# Tuning a nanobody against a DUF985 protein, swap by swap

The surface this nanobody covers on its target, a DUF985 domain-containing protein, is a patchwork of loops, short helical stretches and a little strand. It offers aromatic rings, charged side chains and exposed backbone.

The target sequence: MSSLSAKKVKEILNLEPLQGEGGWFVQTYAATETIAAGQFGDNRYNGPRSTSTAIYYLLEPDTFSEMHCLASDEVFHHYLGGAVEMLQLHPDGRSETILIGPDLAAGQRPQVLVPRGVWQGSRLLQAEGFALLGCTVSPGFEFADYQSAPREELIAKWPNEAESIAKLTRG

The starting nanobody: QLQLVESGGGLVQAGGSMRLSCAASGFSLTGSAGWHRQAPGKQRELVAKIFGGGTYYDDSVKGRFTISRDNTKNTVYLQMNSLKVEDTAVYYCAANDIFSIDFKKYWGQGTQVTVSS

A model of the two together, with the target as the first chain:
Amino acid sequence: MSSLSAKKVKEILNLEPLQGEGGWFVQTYAATETIAAGQFGDNRYNGPRSTSTAIYYLLEPDTFSEMHCLASDEVFHHYLGGAVEMLQLHPDGRSETILIGPDLAAGQRPQVLVPRGVWQGSRLLQAEGFALLGCTVSPGFEFADYQSAPREELIAKWPNEAESIAKLTRG
Amino acid sequence: QLQLVESGGGLVQAGGSMRLSCAASGFSLTGSAGWHRQAPGKQRELVAKIFGGGTYYDDSVKGRFTISRDNTKNTVYLQMNSLKVEDTAVYYCAANDIFSIDFKKYWGQGTQVTVSS
Repeated sequence: MSSLSAKKVKEILNLEPLQGEGGWFVQTYAATETIAAGQFGDNRYNGPRSTSTAIYYLLEPDTFSEMHCLASDEVFHHYLGGAVEMLQLHPDGRSETILIGPDLAAGQRPQVLVPRGVWQGSRLLQAEGFALLGCTVSPGFEFADYQSAPREELIAKWPNEAESIAKLTRG
Repeated sequence: QLQLVESGGGLVQAGGSMRLSCAASGFSLTGSAGWHRQAPGKQRELVAKIFGGGTYYDDSVKGRFTISRDNTKNTVYLQMNSLKVEDTAVYYCAANDIFSIDFKKYWGQGTQVTVSS
């Protein structure tokens, strides 16, 4: 049984704090093949992008992934630890809460898609322990593609989620 | 209509400092905004970005450049210290419409920074 602490996982995987968003991460993969900036006929990217990037991502009870939005699709994978609660805010005004974790019978899912343009934030469901996730972004992640927004602007667009947005924003 | 206007560029000697400003009209810079640069013959690259909860810096400028903002003036700044000749570029301010599903990015016209030896 892999009874690992968050500290040990951070040491083994050489995780570092993720400035801005929150949590701990390391990039383990960036494809060497690239997609041209204008490949999709829009201005979504400021230059070429790797075809894919992947990271480990770790959350603890006193951290959270702030609400943010990417220009590319992101797939979350649950690897170790507790379940993660994710809020998704869709451009059409819909919202949903998804449990990322291994307990299928409890409605958790170990693989969760965040389509490009969807705002998402997440927090460990339990008050103790940690969760280790994988995040794959295709086309690959660059900080040029990362958006955040003030709490009040997100609440104005998704008012029924005001409490959840407040828990997943820093101001 | 969103508009971004950069100012503060010019000629500076290596080792010197310069502060760039980017003023927005038509929307708020309180979400995220960034500075990019493009040197002759090179692709435009992200230099620094400011988020609601933090900042990002390219490795080539860490410790020398600082991004900040003044929400009362709807303005984002780039303080550039210990300038090197390789920092010579046109610097662009960029921001996204946070409610646009196509991730449309707005750019200023750019301001030239020239670092002489």

Residues are numbered sequentially along each chain, not by an antibody scheme. All structures and outcomes here are computed rather than measured, so real binding may differ.

The nanobody starts out making contact through its framework and two binding loops, CDR2 and CDR3. Each mutant is compared with the template, meaning the best design so far.

## D102→S

Q: What happens when CDR3 gives up a negative charge through D102→S?

A: The mutant is predicted to bind worse. Binder D102 only grazes target R44, and the serine version has no reliable pose. A lost charge attraction is possible, but so faint a contact explains little.

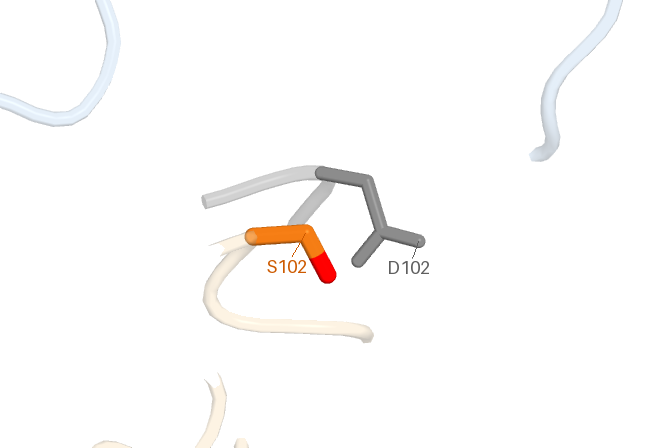
D102→S, with the old side chain gray and the new one orange; target residues, blue in other close-ups, are too distant to appear. The close-ups each come from a single predicted structure, whose polar contacts are dashed; a bond that most other predictions lack is treated as absent in the text.

## I98→L

Q: Does moving a side-chain branch with I98→L matter in CDR3?

A: Yes, the swap is predicted to be advantageous. Isoleucine rests against target W119, whereas leucine meets target A149. Binder F99 also gains contacts with target W119 and L154, and binder T30 with target P150, suggesting that leucine lets its neighbours settle. This mutant becomes the template.

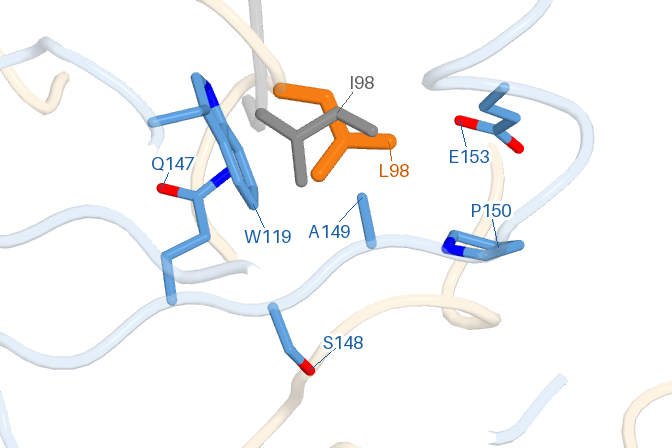
I98→L beside target W119, A149, P150 and E153.

## G52→Y

Q: How does G52→Y fare in CDR2?

A: It is predicted to destabilize the complex severely. The glycine backbone hydrogen-bonds to target S148, and with tyrosine the nanobody cannot be placed with confidence. The ring is probably too bulky for this spot.

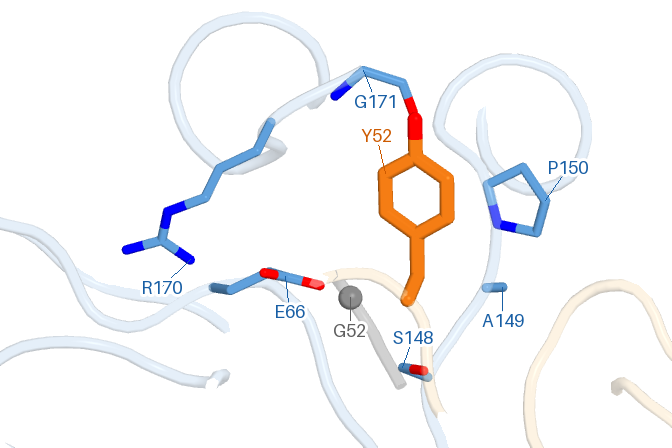
G52→Y near target E66, S148, A149 and G171.

## T30→S

Q: What does removing a methyl group from CDR1 with T30→S do?

A: The swap is predicted to be tolerated, with little change. Threonine touches target P150 and hydrogen-bonds to target E153, while serine scarcely reaches either. Binder F103 also loses touch with target R44. These contacts seem dispensable, but with nothing gained, the template keeps T30.

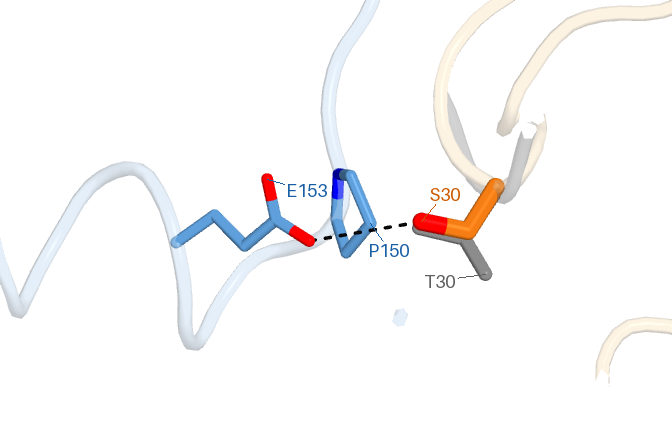
T30→S alongside target P150 and E153.

## S32→Y

Q: What comes of placing an aromatic ring in CDR1 with S32→Y?

A: Predicted binding is far worse. Serine lies lightly against target Y146, Q147 and S148, and no convincing pose emerges for the mutant. There may be too little room for a ring beside that loop.

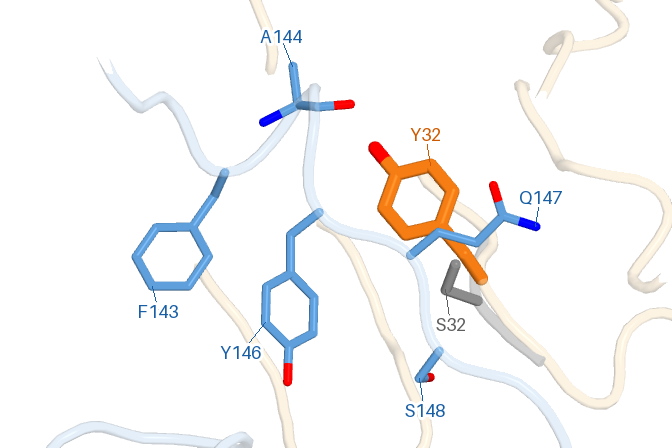
S32→Y laid onto the template's pose, near target Y146, Q147 and S148.

## G31→Y

Q: And tyrosine one position earlier, G31→Y?

A: This is predicted to be highly damaging. Glycine skims target S148, A149 and P150, while the mutant's placement is uncertain. Tyrosine may crowd the target or disturb a backbone shape that glycine allows.

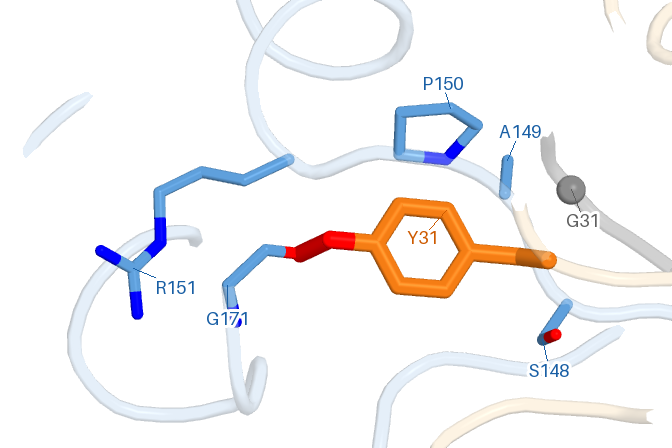
G31→Y next to target S148, A149 and P150.

## F103→Y

Q: How does CDR3 respond to the extra hydroxyl of F103→Y?

A: The swap is predicted to destabilize the complex. Phenylalanine nestles among target R44, C69, L70, A71, G117 and Q147, and tyrosine yields no dependable pose. A hydroxyl needs both space and a hydrogen-bond partner, which this partly hydrophobic patch may not supply.

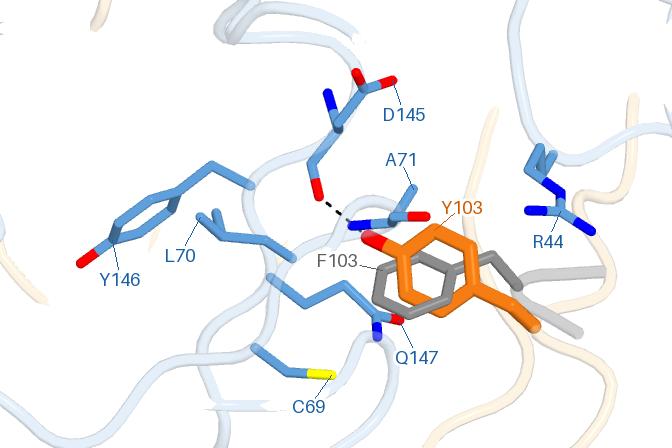
F103→Y among target R44, C69, L70, A71 and Q147.

## F51→Y

Q: What about the same chemistry in CDR2, with F51→Y?

A: This mutant is also predicted to bind worse. Binder F51 lies against target G20, F143 and Y146. The tyrosine's contacts cannot be assigned reliably, but burying a polar group among these rings could be costly.

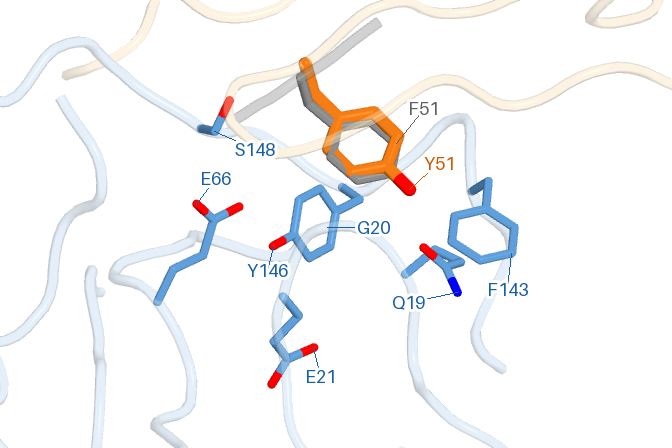
F51→Y with target G20, F143 and Y146.

## K49→M

Q: What follows when K49→M makes a charged CDR2 residue nonpolar?

A: The swap is predicted to stabilize the complex. Lysine hydrogen-bonds to the backbone of target F143, A144 and Y146, whereas methionine simply leans on A144. Meanwhile, binder S32 gains hydrogen bonds to target Y146 and S148, although binder N96 and F103 lose contact with target Q147 and R44, respectively.

Burying a charge means stripping away its water, and the lysine's bonds may not repay that cost. M49 joins L98 in the template.

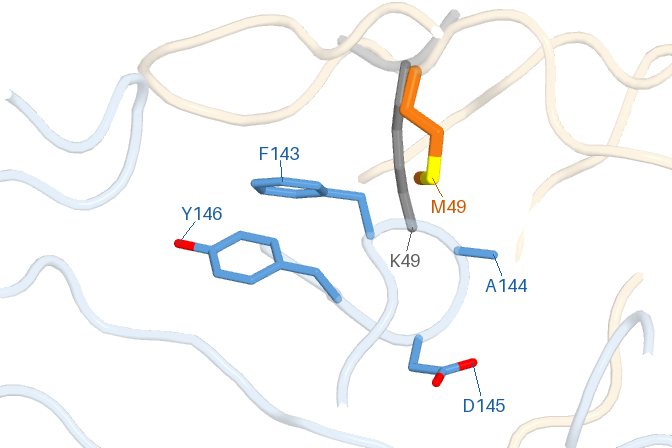
K49→M beside target F143, A144, D145 and Y146.

## S32→P

Q: What is the effect of stiffening CDR1 with S32→P?

A: It is predicted to be very damaging. Serine now touches target Q147 and hydrogen-bonds to the backbone of target Y146 and S148, as well as the S148 side chain. Proline has neither a hydroxyl nor a backbone NH, which plausibly explains why the mutant finds no clear pose.

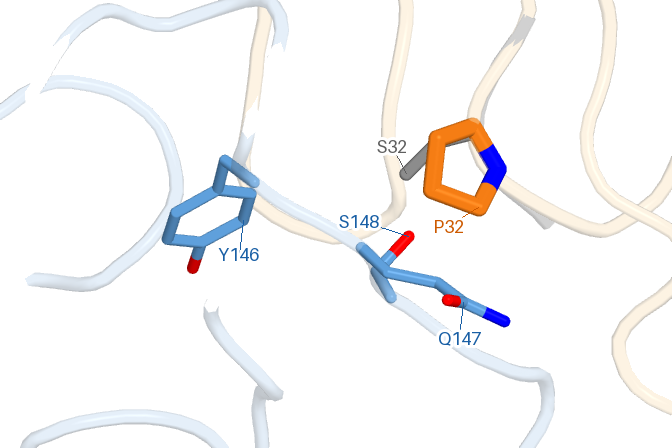
S32→P overlaid on the template's pose, with target Y146, Q147 and S148.

## F99→D

Q: How does trading a CDR3 ring for an acid, F99→D, turn out?

A: The mutant is predicted to bind much worse. Phenylalanine sits among target W119, E153, L154, K157 and W158, and aspartate gives no trustworthy pose. It likely forfeits hydrophobic packing while bringing a negative charge close to E153.

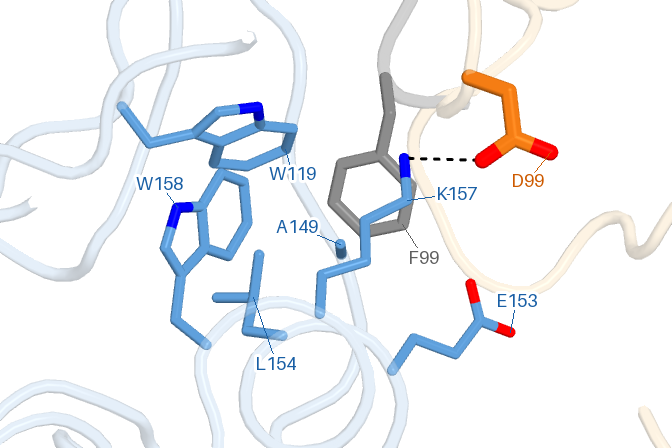
F99→D among target W119, E153, L154, K157 and W158.

## I101→L

Q: Does I101→L, an exchange of isomers in CDR3, make a difference?

A: Hardly any, as it is predicted to be neutral. Both side chains touch target P91. Binder N96 and F103 regain their contacts with target Q147 and R44 without evident benefit, so the template retains I101.

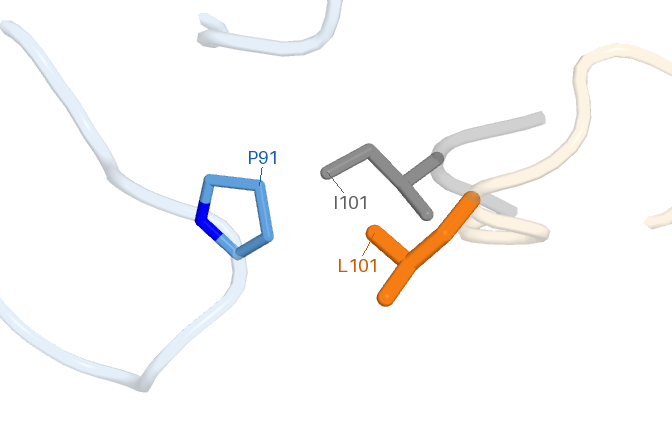
I101→L next to target P91.

## F99→Y

Q: What if position 99 keeps its ring and adds a hydroxyl, as in F99→Y?

A: That is predicted to destabilize the complex greatly. The phenylalanine's contacts, including target W119, L154 and W158, give way to an uncertain pose. Being aromatic is apparently not enough, and the pocket may be too snug or too nonpolar for the hydroxyl.

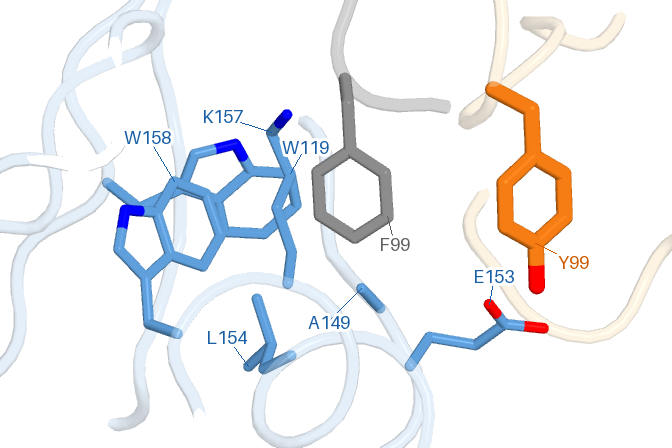
F99→Y laid onto the template's pose, near target W119, L154 and W158.

## F103→S

Q: Where does shrinking a CDR3 side chain with F103→S lead?

A: To far worse predicted binding. In this template, the ring covers target C69, L70, A71 and G117. The mutant cannot be positioned reliably, and serine is probably too small and polar to cover that patch.

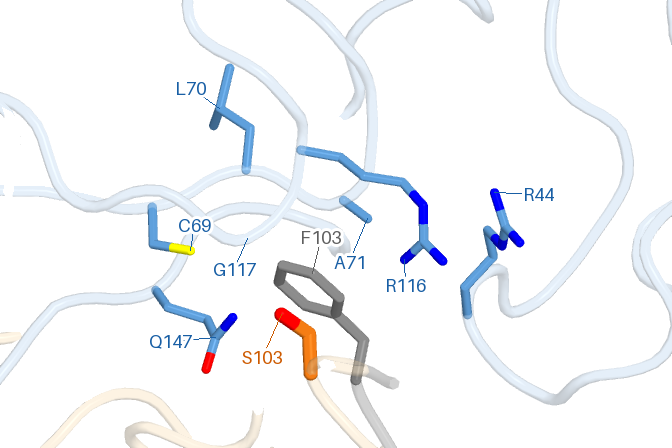
F103→S facing target C69, L70, A71 and G117.

## L98→R

Q: How does a positive charge in CDR3, from L98→R, play out?

A: The swap is predicted to be damaging. Leucine now contacts target W119, Q147, A149 and E153. Arginine still touches W119 and A149, adds a hydrogen bond from its own backbone to W119, and forms a salt bridge with E153. Binder T30 also gains a hydrogen bond to target E153, while binder F51 loses target G20.

The contacts alone do not explain the decline. Perhaps partly burying a charge costs more than the new bonds return.

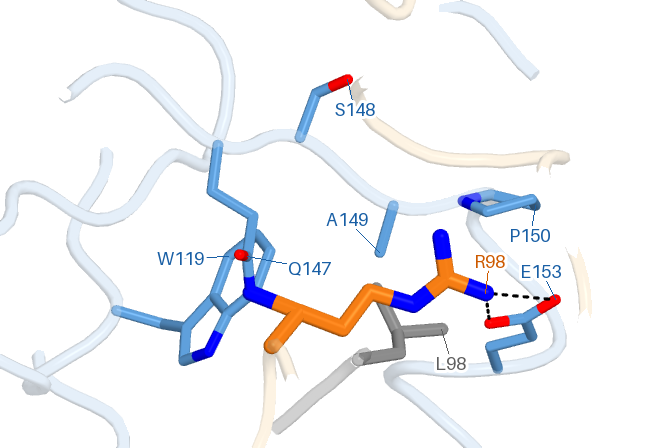
L98→R near target W119, Q147, A149 and E153.

## G52→N

Q: What does an amide side chain bring to CDR2 in G52→N?

A: The mutant is predicted to bind better. Asparagine keeps the glycine's backbone hydrogen bond to target S148, adds bonds to target E66 and the backbone of target A149 and G171, and rests against A149. Binder S32 gains hydrogen bonds to target Q147 and binder K105 settles against target A144, though binder F51 loses target G20.

A compact polar group seems to fit where tyrosine does not, and the swap is kept.

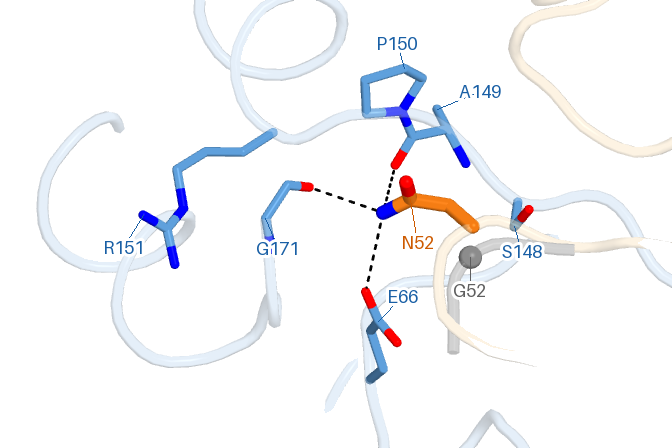
G52→N with target E66, S148, A149 and G171.

## K49→M/G52→N/I98→L

The best design combines K49→M/G52→N/I98→L and is predicted to bind far better than the starting nanobody. Confidence in its modelled interface is moderate.

Its sequence: QLQLVESGGGLVQAGGSMRLSCAASGFSLTGSAGWHRQAPGKQRELVAMIFNGGTYYDDSVKGRFTISRDNTKNTVYLQMNSLKVEDTAVYYCAANDLFSIDFKKYWGQGTQVTVSS

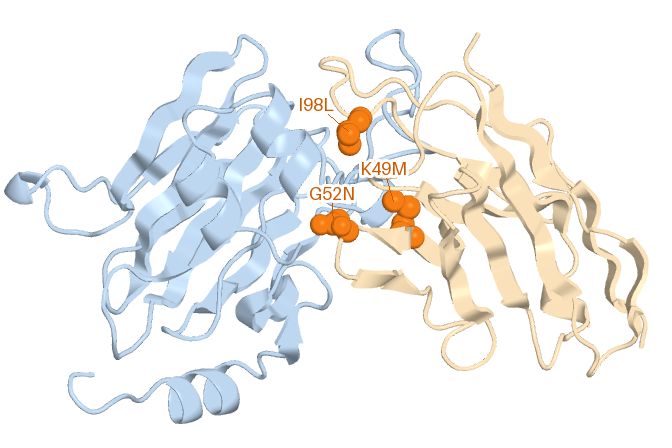
The whole final complex, with the target pale blue, the binder pale orange and the changed side chains as orange spheres.

## What this target wants from a binder

The predictions favor hydrophobic anchors in CDR3. Binder F99 sits against target W119, L154 and W158, and binder F103 against target C69, L70 and A71. Phenylalanine beats every replacement tried at both. At binder position 98, leucine is preferred to isoleucine or arginine.

Around target F143, A144 and Y146, they favor nonpolar M49 and F51 on the binder. Along the target stretch from Y146 to A149, they favor compact hydrogen-bonding residues, namely binder S32 and N52, with glycine kept at 31. Binder positions 30 and 101 each accept a conservative swap. Binder H36, L46, Y56, K105 and W107 also contact the target, but their preferences are untested.

On the binder, the predictions argue against bulky rings at 31, 32 and 52, proline at 32, serine at 102, tyrosine at 51, 99 and 103, and charge at 49, 98 and 99, even where that charge brings hydrogen bonds or a salt bridge.